A tryptophan, the only one in this bacterial flavodoxin, lay on a strand at the binding site, among loops and helices that offered both polar groups and hydrophobic surface. A 93-residue minibinder was varied against this target in rounds, each compared with the baseline, the best design up to that point. All structures were predicted, and every change in binding came from a computational assessment of those interfaces rather than from measurement.

Target sequence: MKILLIYSSKTGNTKKVAEGIYKILPEGSVLAPVEDNVNPEEFDLIIIGFWVDKGIADEKARKYMKNIKGKKIGLFGTLGAYPDSEHAKKSMRRTKEIVEYENEIVGEFLCQGKIDSKLTKNFEKLPPNHPHAMTEETRKRHEEASKHPNEDDIEKAQSVFKDLIYSL

Starting binder sequence: SKEILEKIKKLVEEMKELQKKIKESKDEKEKKELEKKLYKIFKEIEKLVEQPEDYSDEFKELVFEVGKLAPQFFKGGPLAQILKDLENNENNQ

The predicted pose of the binder on its target:
Amino acid sequence: MKILLIYSSKTGNTKKVAEGIYKILPEGSVLAPVEDNVNPEEFDLIIIGFWVDKGIADEKARKYMKNIKGKKIGLFGTLGAYPDSEHAKKSMRRTKEIVEYENEIVGEFLCQGKIDSKLTKNFEKLPPNHPHAMTEETRKRHEEASKHPNEDDIEKAQSVFKDLIYSL
Amino acid sequence: SKEILEKIKKLVEEMKELQKKIKESKDEKEKKELEKKLYKIFKEIEKLVEQPEDYSDEFKELVFEVGKLAPQFFKGGPLAQILKDLENNENNQ
């Protein structure tokens, strides 16, 4: 089985998870950023890593995904929202729709990743009556995201894709 | 574009001046007229705001500045949607 692990990462969150998954892949598997534009035709399983941007996989990931047909697809992503949140679920649903009609999705994974501290500081500056002002709950989410991706996230991602590869 | 960004910067500076006048005013009729002017500038900014694929740091700073200056106007328009997008997509950094 020829496996491609290809990822799009801006600040390193998605890259860190991709590197972790790569460690459990069979010998001969390829790890590359989407910028390398690796030809998907030679691979049986393509594992695609993205970060969530505006409620869907980031643009570079989406552009690569549109070129893939007739493959088994694994998906993983990073986001600032909790992975069990409605935003996370909707983001993965919309991302799947890019590939699912011409490919077979065989696995998926999401975890939190670090949020830009400049963005957190900007939200903190909004007055309390602003609809998007920081709340105690939002502050906790930003703090929790700062701890991710962590070793537990990587172990969970490895388990998902190890089980998937074993079953193929 | 940079041209649109410069227009927004000028409008934000006008908002700052209006807020200063509102805070200093002791006349409720004057405050109401100044708030109407503030709202008109807010709507001008919303007309200039496209939904760009990539929000530059400078653009984001300006949107947050509008949020500081006129929080009462953020009720589901384009500027509010940008902040909602940023809140939901914060992991991309």

The first round introduced P71S in the loop after the binder's third helix, where proline had rested against target P127, N129 and H130. As modelled, the mutation appeared to impair binding severely. No reliable pose emerged, so serine's contacts were unknown, but the proline ring may have both shaped the loop and supplied a nonpolar surface.

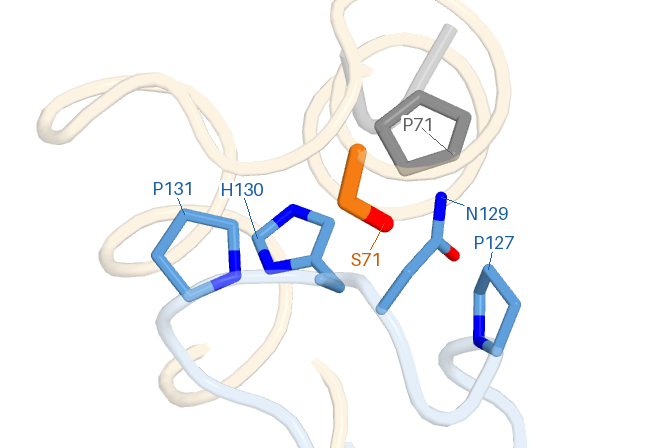
P71S laid onto the baseline pose by target P127, N129, H130 and P131, with the old side chain gray, the new one orange and target residues blue. These views use one predicted model apiece and draw its polar contacts as dashes; the text follows the consensus of the predictions, so the two can differ.

Round two made F64Q in the third helix, replacing a phenylalanine nestled among target L119, N122, F123 and L126. The variant's predicted binding fell far below the baseline's. It could not be placed with confidence, probably because a polar amide was a poor substitute for an aromatic ring on this largely hydrophobic patch.

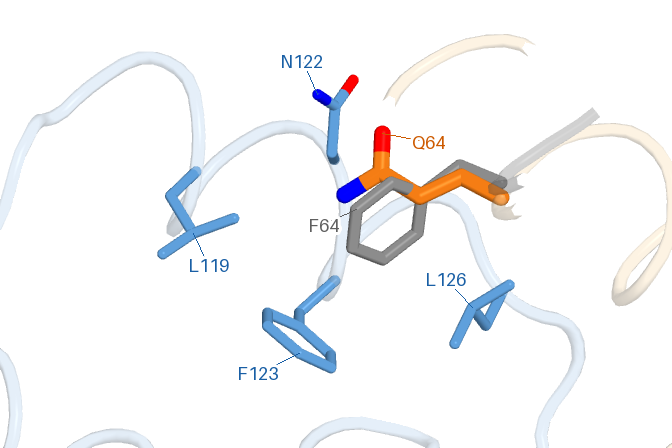
F64Q laid onto the baseline pose by target L119, N122, F123 and L126.

Round three returned with P71A to the binder proline that met target P127, N129 and H130. The computed interface was likely much worse than the baseline's, and no dependable pose was found. Since alanine fared like serine, loss of the ring seemed a better explanation than added polarity.

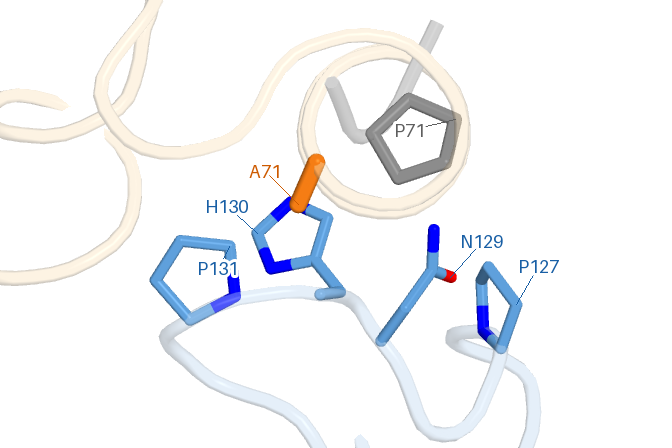
P71A superposed on the baseline pose near target P127, N129, H130 and P131.

Round four combined E61K, F64H and L86F. In the binder's third helix, E61 had hydrogen-bonded to target N122 and F64 had covered the hydrophobic patch, while its fourth-helix L86 had touched target L119 and F123. Together the mutations appeared to weaken modelled binding greatly. Without a trustworthy pose, none could be singled out, although disturbance of that patch was again plausible.

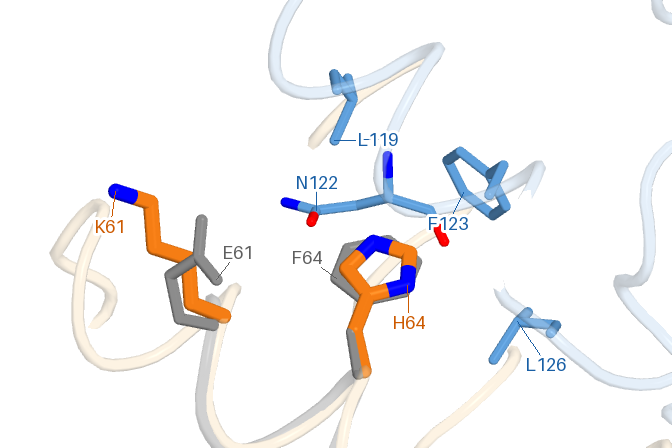
F64H and E61K superposed on the baseline pose near target L119, N122, F123 and L126.

Round five placed N91G in the binder's C-terminal tail. The asparagine had lain against target T78 and L79, hydrogen-bonding to the former's backbone and, through its own backbone, to target N13. This variant outperformed the baseline in predicted binding and replaced it. Glycine kept the N13 bond and formed a backbone-to-backbone bond with target K114, while binder N89 and Q93 gained contact with target V52 and W51, respectively. Its small size and conformational freedom may have let the tail settle more comfortably.

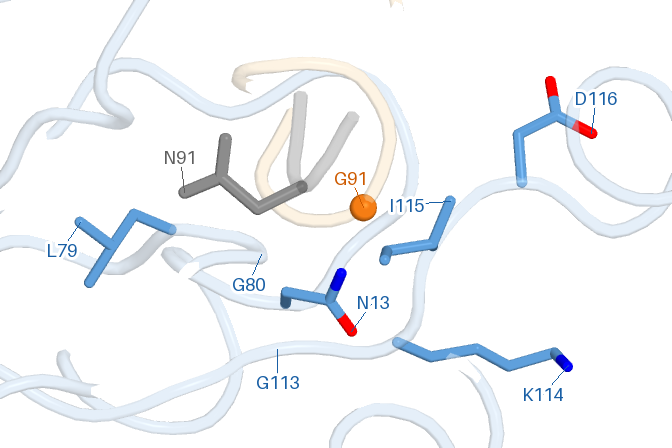
N91G with target N13, L79, G80 and G113 through D116.

Round six brought together K68E, N89D and Q93H. On the binder, third-helix K68 had only grazed target K125, L126 and P127; tail residue N89 had lain along target V52, D53 and K54; and Q93 had met target K10, T11 and W51, with backbone bonds to target S9 through G12. The predicted interface was likely worse than the baseline's. Binder E68 remained peripheral, and H93 kept the packing but lost some bonds, including that to target G12. Binder D89 hydrogen-bonded to target H87 and the backbone of K54 and G55, but approached the similarly charged target D53. Repulsion or a looser terminus could have contributed.

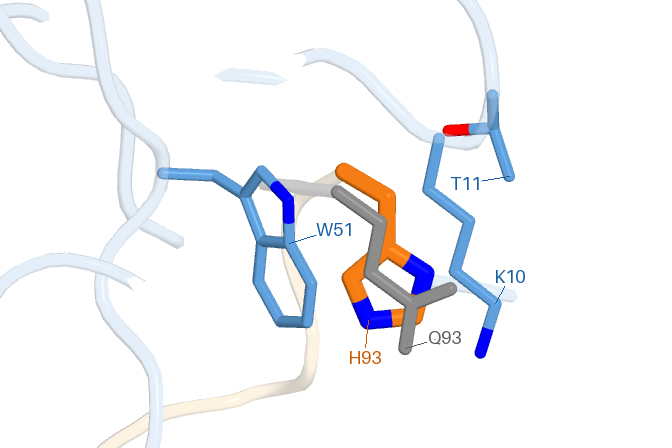
Q93H with target K10, T11 and W51.

Round seven comprised E53H, G67S and N92D. Binder loop residue E53 had sat against the like-charged target E59, and third-helix G67 had skimmed target L126, P127 and H130. In the tail, N92 had contacted and hydrogen-bonded to target T78, L79 and G113, with another bond to G80. The combination appeared to impair modelled binding. Binder H53 held no persistent contact, S67 met target H130, and D92 moved to target K10, T11 and W51. Binder P71 also lost target P127 and N129, so disruption there or in the tail may have been responsible.

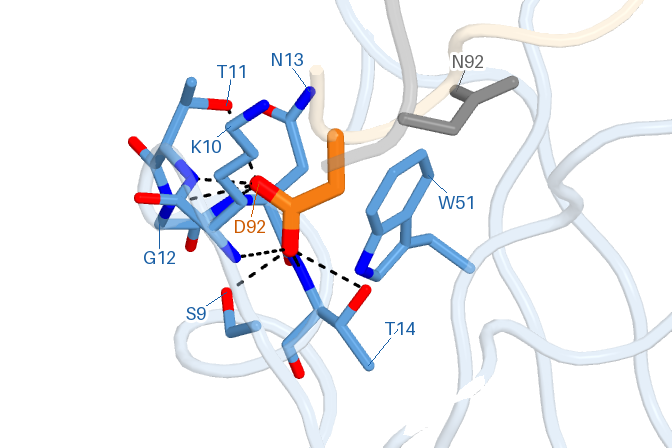
N92D with target S9 through T14 and W51.

Round eight tested G91E, replacing the tail glycine whose backbone bonded to target N13 and K114. The variant was predicted to underperform the baseline. Its pose was uncertain, but a large, charged side chain plausibly removed the freedom that glycine had provided.

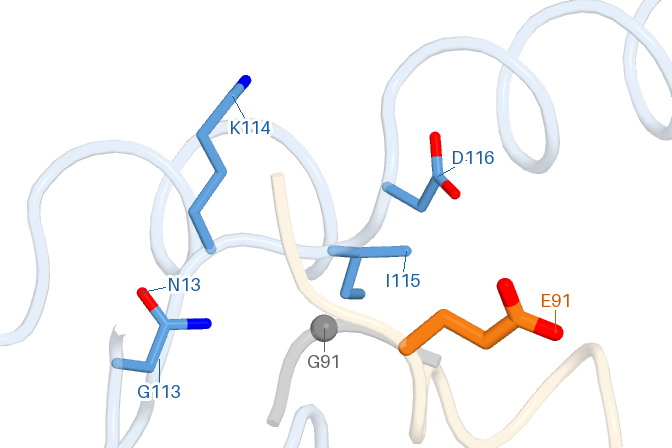
G91E laid onto the baseline pose by target N13 and G113 through D116.

Round nine made K84D in the fourth helix, where lysine had leaned on target H132. The computed interface was likely about equal to the baseline's, and the mutation was not retained. Aspartate preserved the contact and added hydrogen bonds to that histidine, but binder E87 lost its own bond to it and binder D85 parted from target K54. The gains and losses may have cancelled.

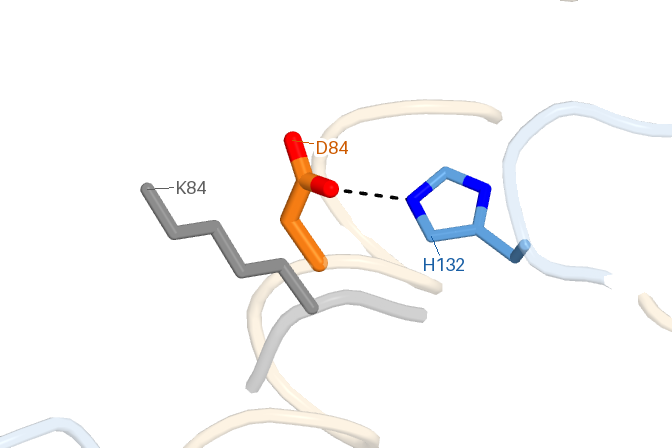
K84D with target H132.

Round ten examined G91Q, again at the glycine bonded to target N13 and K114. In the model, it appeared to reduce binding. Glutamine lay against target W51 without either backbone bond, while binder E90 and N92 lost contact with target L119 and T78, respectively. Because a neutral residue also fell short, size or backbone preference seemed more important here than charge alone.

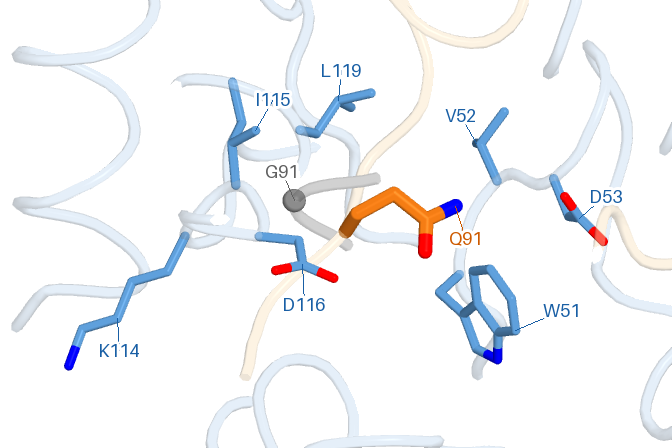
G91Q with target W51 through D53, K114 through D116, and L119.

Round eleven joined Y55W, K84D and N89D. The binder's loop tyrosine had touched target K54, its lysine target H132, and its asparagine target V52 through K54. Predicted binding surpassed the baseline's, and all three mutations were carried forward. The pose shifted, with each new residue keeping those partners. Binder D84 added a backbone bond to target H132, and D89 bonded to target K54, G55 and H87 despite the nearby charge of target D53. Elsewhere, binder L83 reached target F123, E87 formed a salt bridge with target R141, and N88 paired backbones with target G80, although some earlier contacts disappeared. The benefit may have come from this resettling and could not be assigned to one mutation.

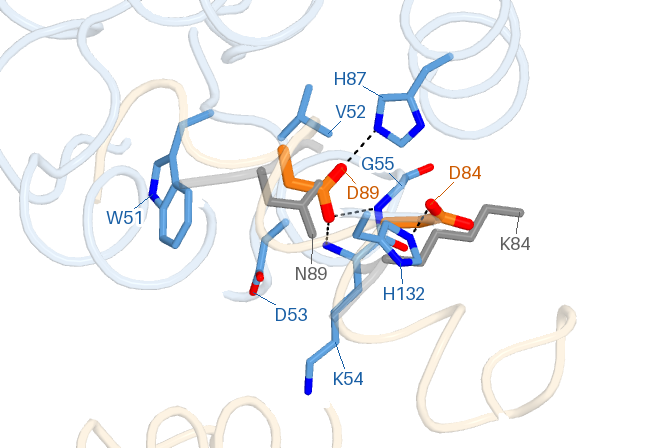
N89D and K84D with target W51 through G55, H87 and H132.

Round twelve introduced E61M, G67N and G91P. Binder E61 had bonded to target N122, G67 had brushed target L126, P127 and H130, and G91 by then had no stable partner. The predicted interface was likely far poorer than the baseline's. Methionine made no lasting contact, asparagine bonded to target H130, and proline pressed against target L79, G80 and G113 through I115. Binder P71 meanwhile lost target N129 and H130. Displacement of that loop, a stiffened tail or the missing N122 bond might each have outweighed the new contacts.

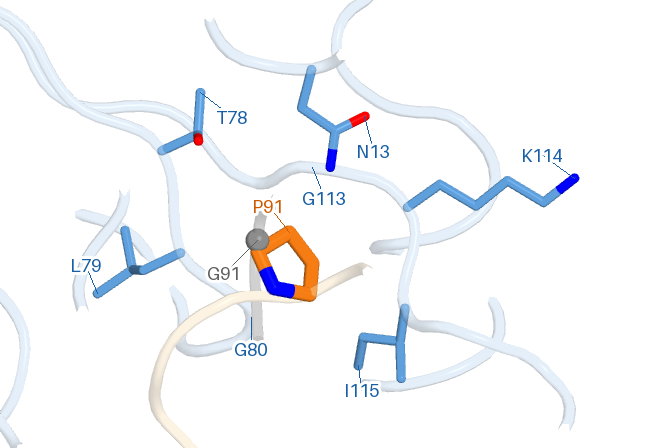
G91P with target N13, T78 through G80, and G113 through I115.

Round thirteen combined E87L, N88Y and G91E. In the binder's fourth helix, E87 had touched target F123 and formed the salt bridge with R141, while N88 had met target A81 and H87 and paired backbones with G80 and A81. The tail glycine had lacked a steady contact. These mutations appeared to damage modelled binding substantially. Leucine gave up the salt bridge while reaching target T138 and H142, tyrosine added contact with target R141, and glutamate lay against target T11 and D116. Repulsion from that aspartate, loss of glycine and loss of a polar partner for the arginine were all possible causes.

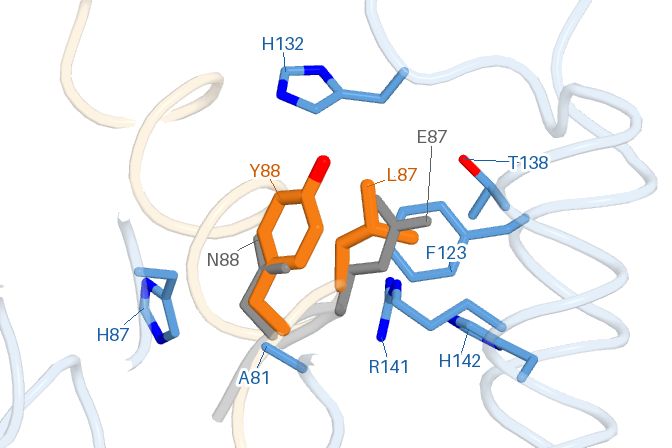
E87L and N88Y with target A81, H87, F123, H132, T138, R141 and H142.

Round fourteen applied E87N alone to the glutamate that engaged target F123 and R141. The variant bettered the baseline in predicted binding and was adopted. Asparagine retained the F123 contact and a backbone bond to R141, exchanging the salt bridge for hydrogen bonds to target R141 and H142. Binder D89 also gained a backbone bond with target G80, and N92 reached target K10. A short amide apparently suited this spot better than a longer, charged group.

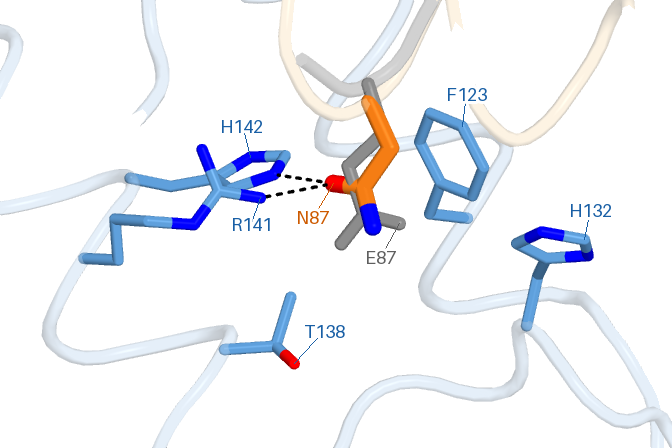
E87N with target F123, H132, T138, R141 and H142.

Round fifteen made E61D, shortening the third-helix side chain that bonded to target N122. The computed interface was likely on a par with the baseline's, and glutamate was kept. Aspartate lost the bond and only grazed target K118 and N122, suggesting that this hydrogen bond contributed little.

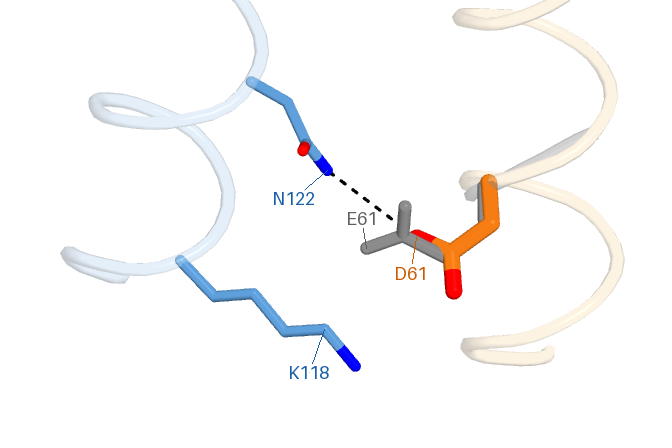
E61D with target K118 and N122.

The best design overall came from round fourteen and carried Y55W, K84D, E87N, N89D and N91G. Its interface was predicted with confidence, and its computed binding was far better than that of the starting design.

Final binder sequence: SKEILEKIKKLVEEMKELQKKIKESKDEKEKKELEKKLYKIFKEIEKLVEQPEDWSDEFKELVFEVGKLAPQFFKGGPLAQILDDLNNDEGNQ

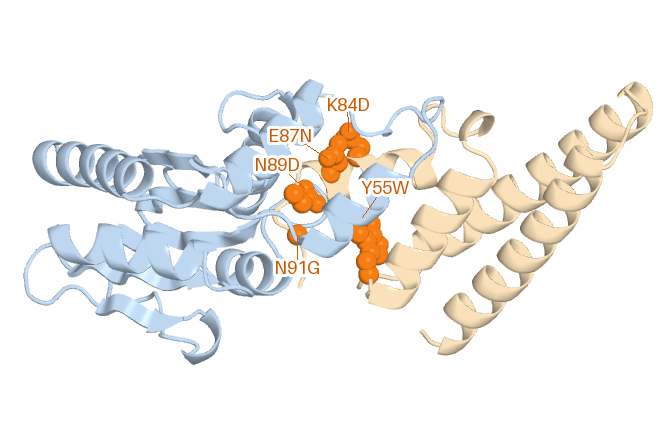
The final complex, with the target pale blue, the binder pale orange and side chains that differ from the start shown as orange spheres.

Taken together, the predictions favored an aromatic, hydrophobic residue at binder position 64, accompanied by L86, on the patch around target L119 and F123, and proline at binder position 71 against the target loop bearing P127 and H130. They also favored a short polar amide at binder position 87, reaching target R141 and H142, and glycine at 91, within a tail that hydrogen-bonded around target W51. Binder W55, D84 and D89 were favored only as a group, whereas position 61 accepted either acidic residue. The changes to avoid, on these predictions, were polar replacements for binder F64, removal of the P71 ring and larger residues at position 91, even when they offered new contacts.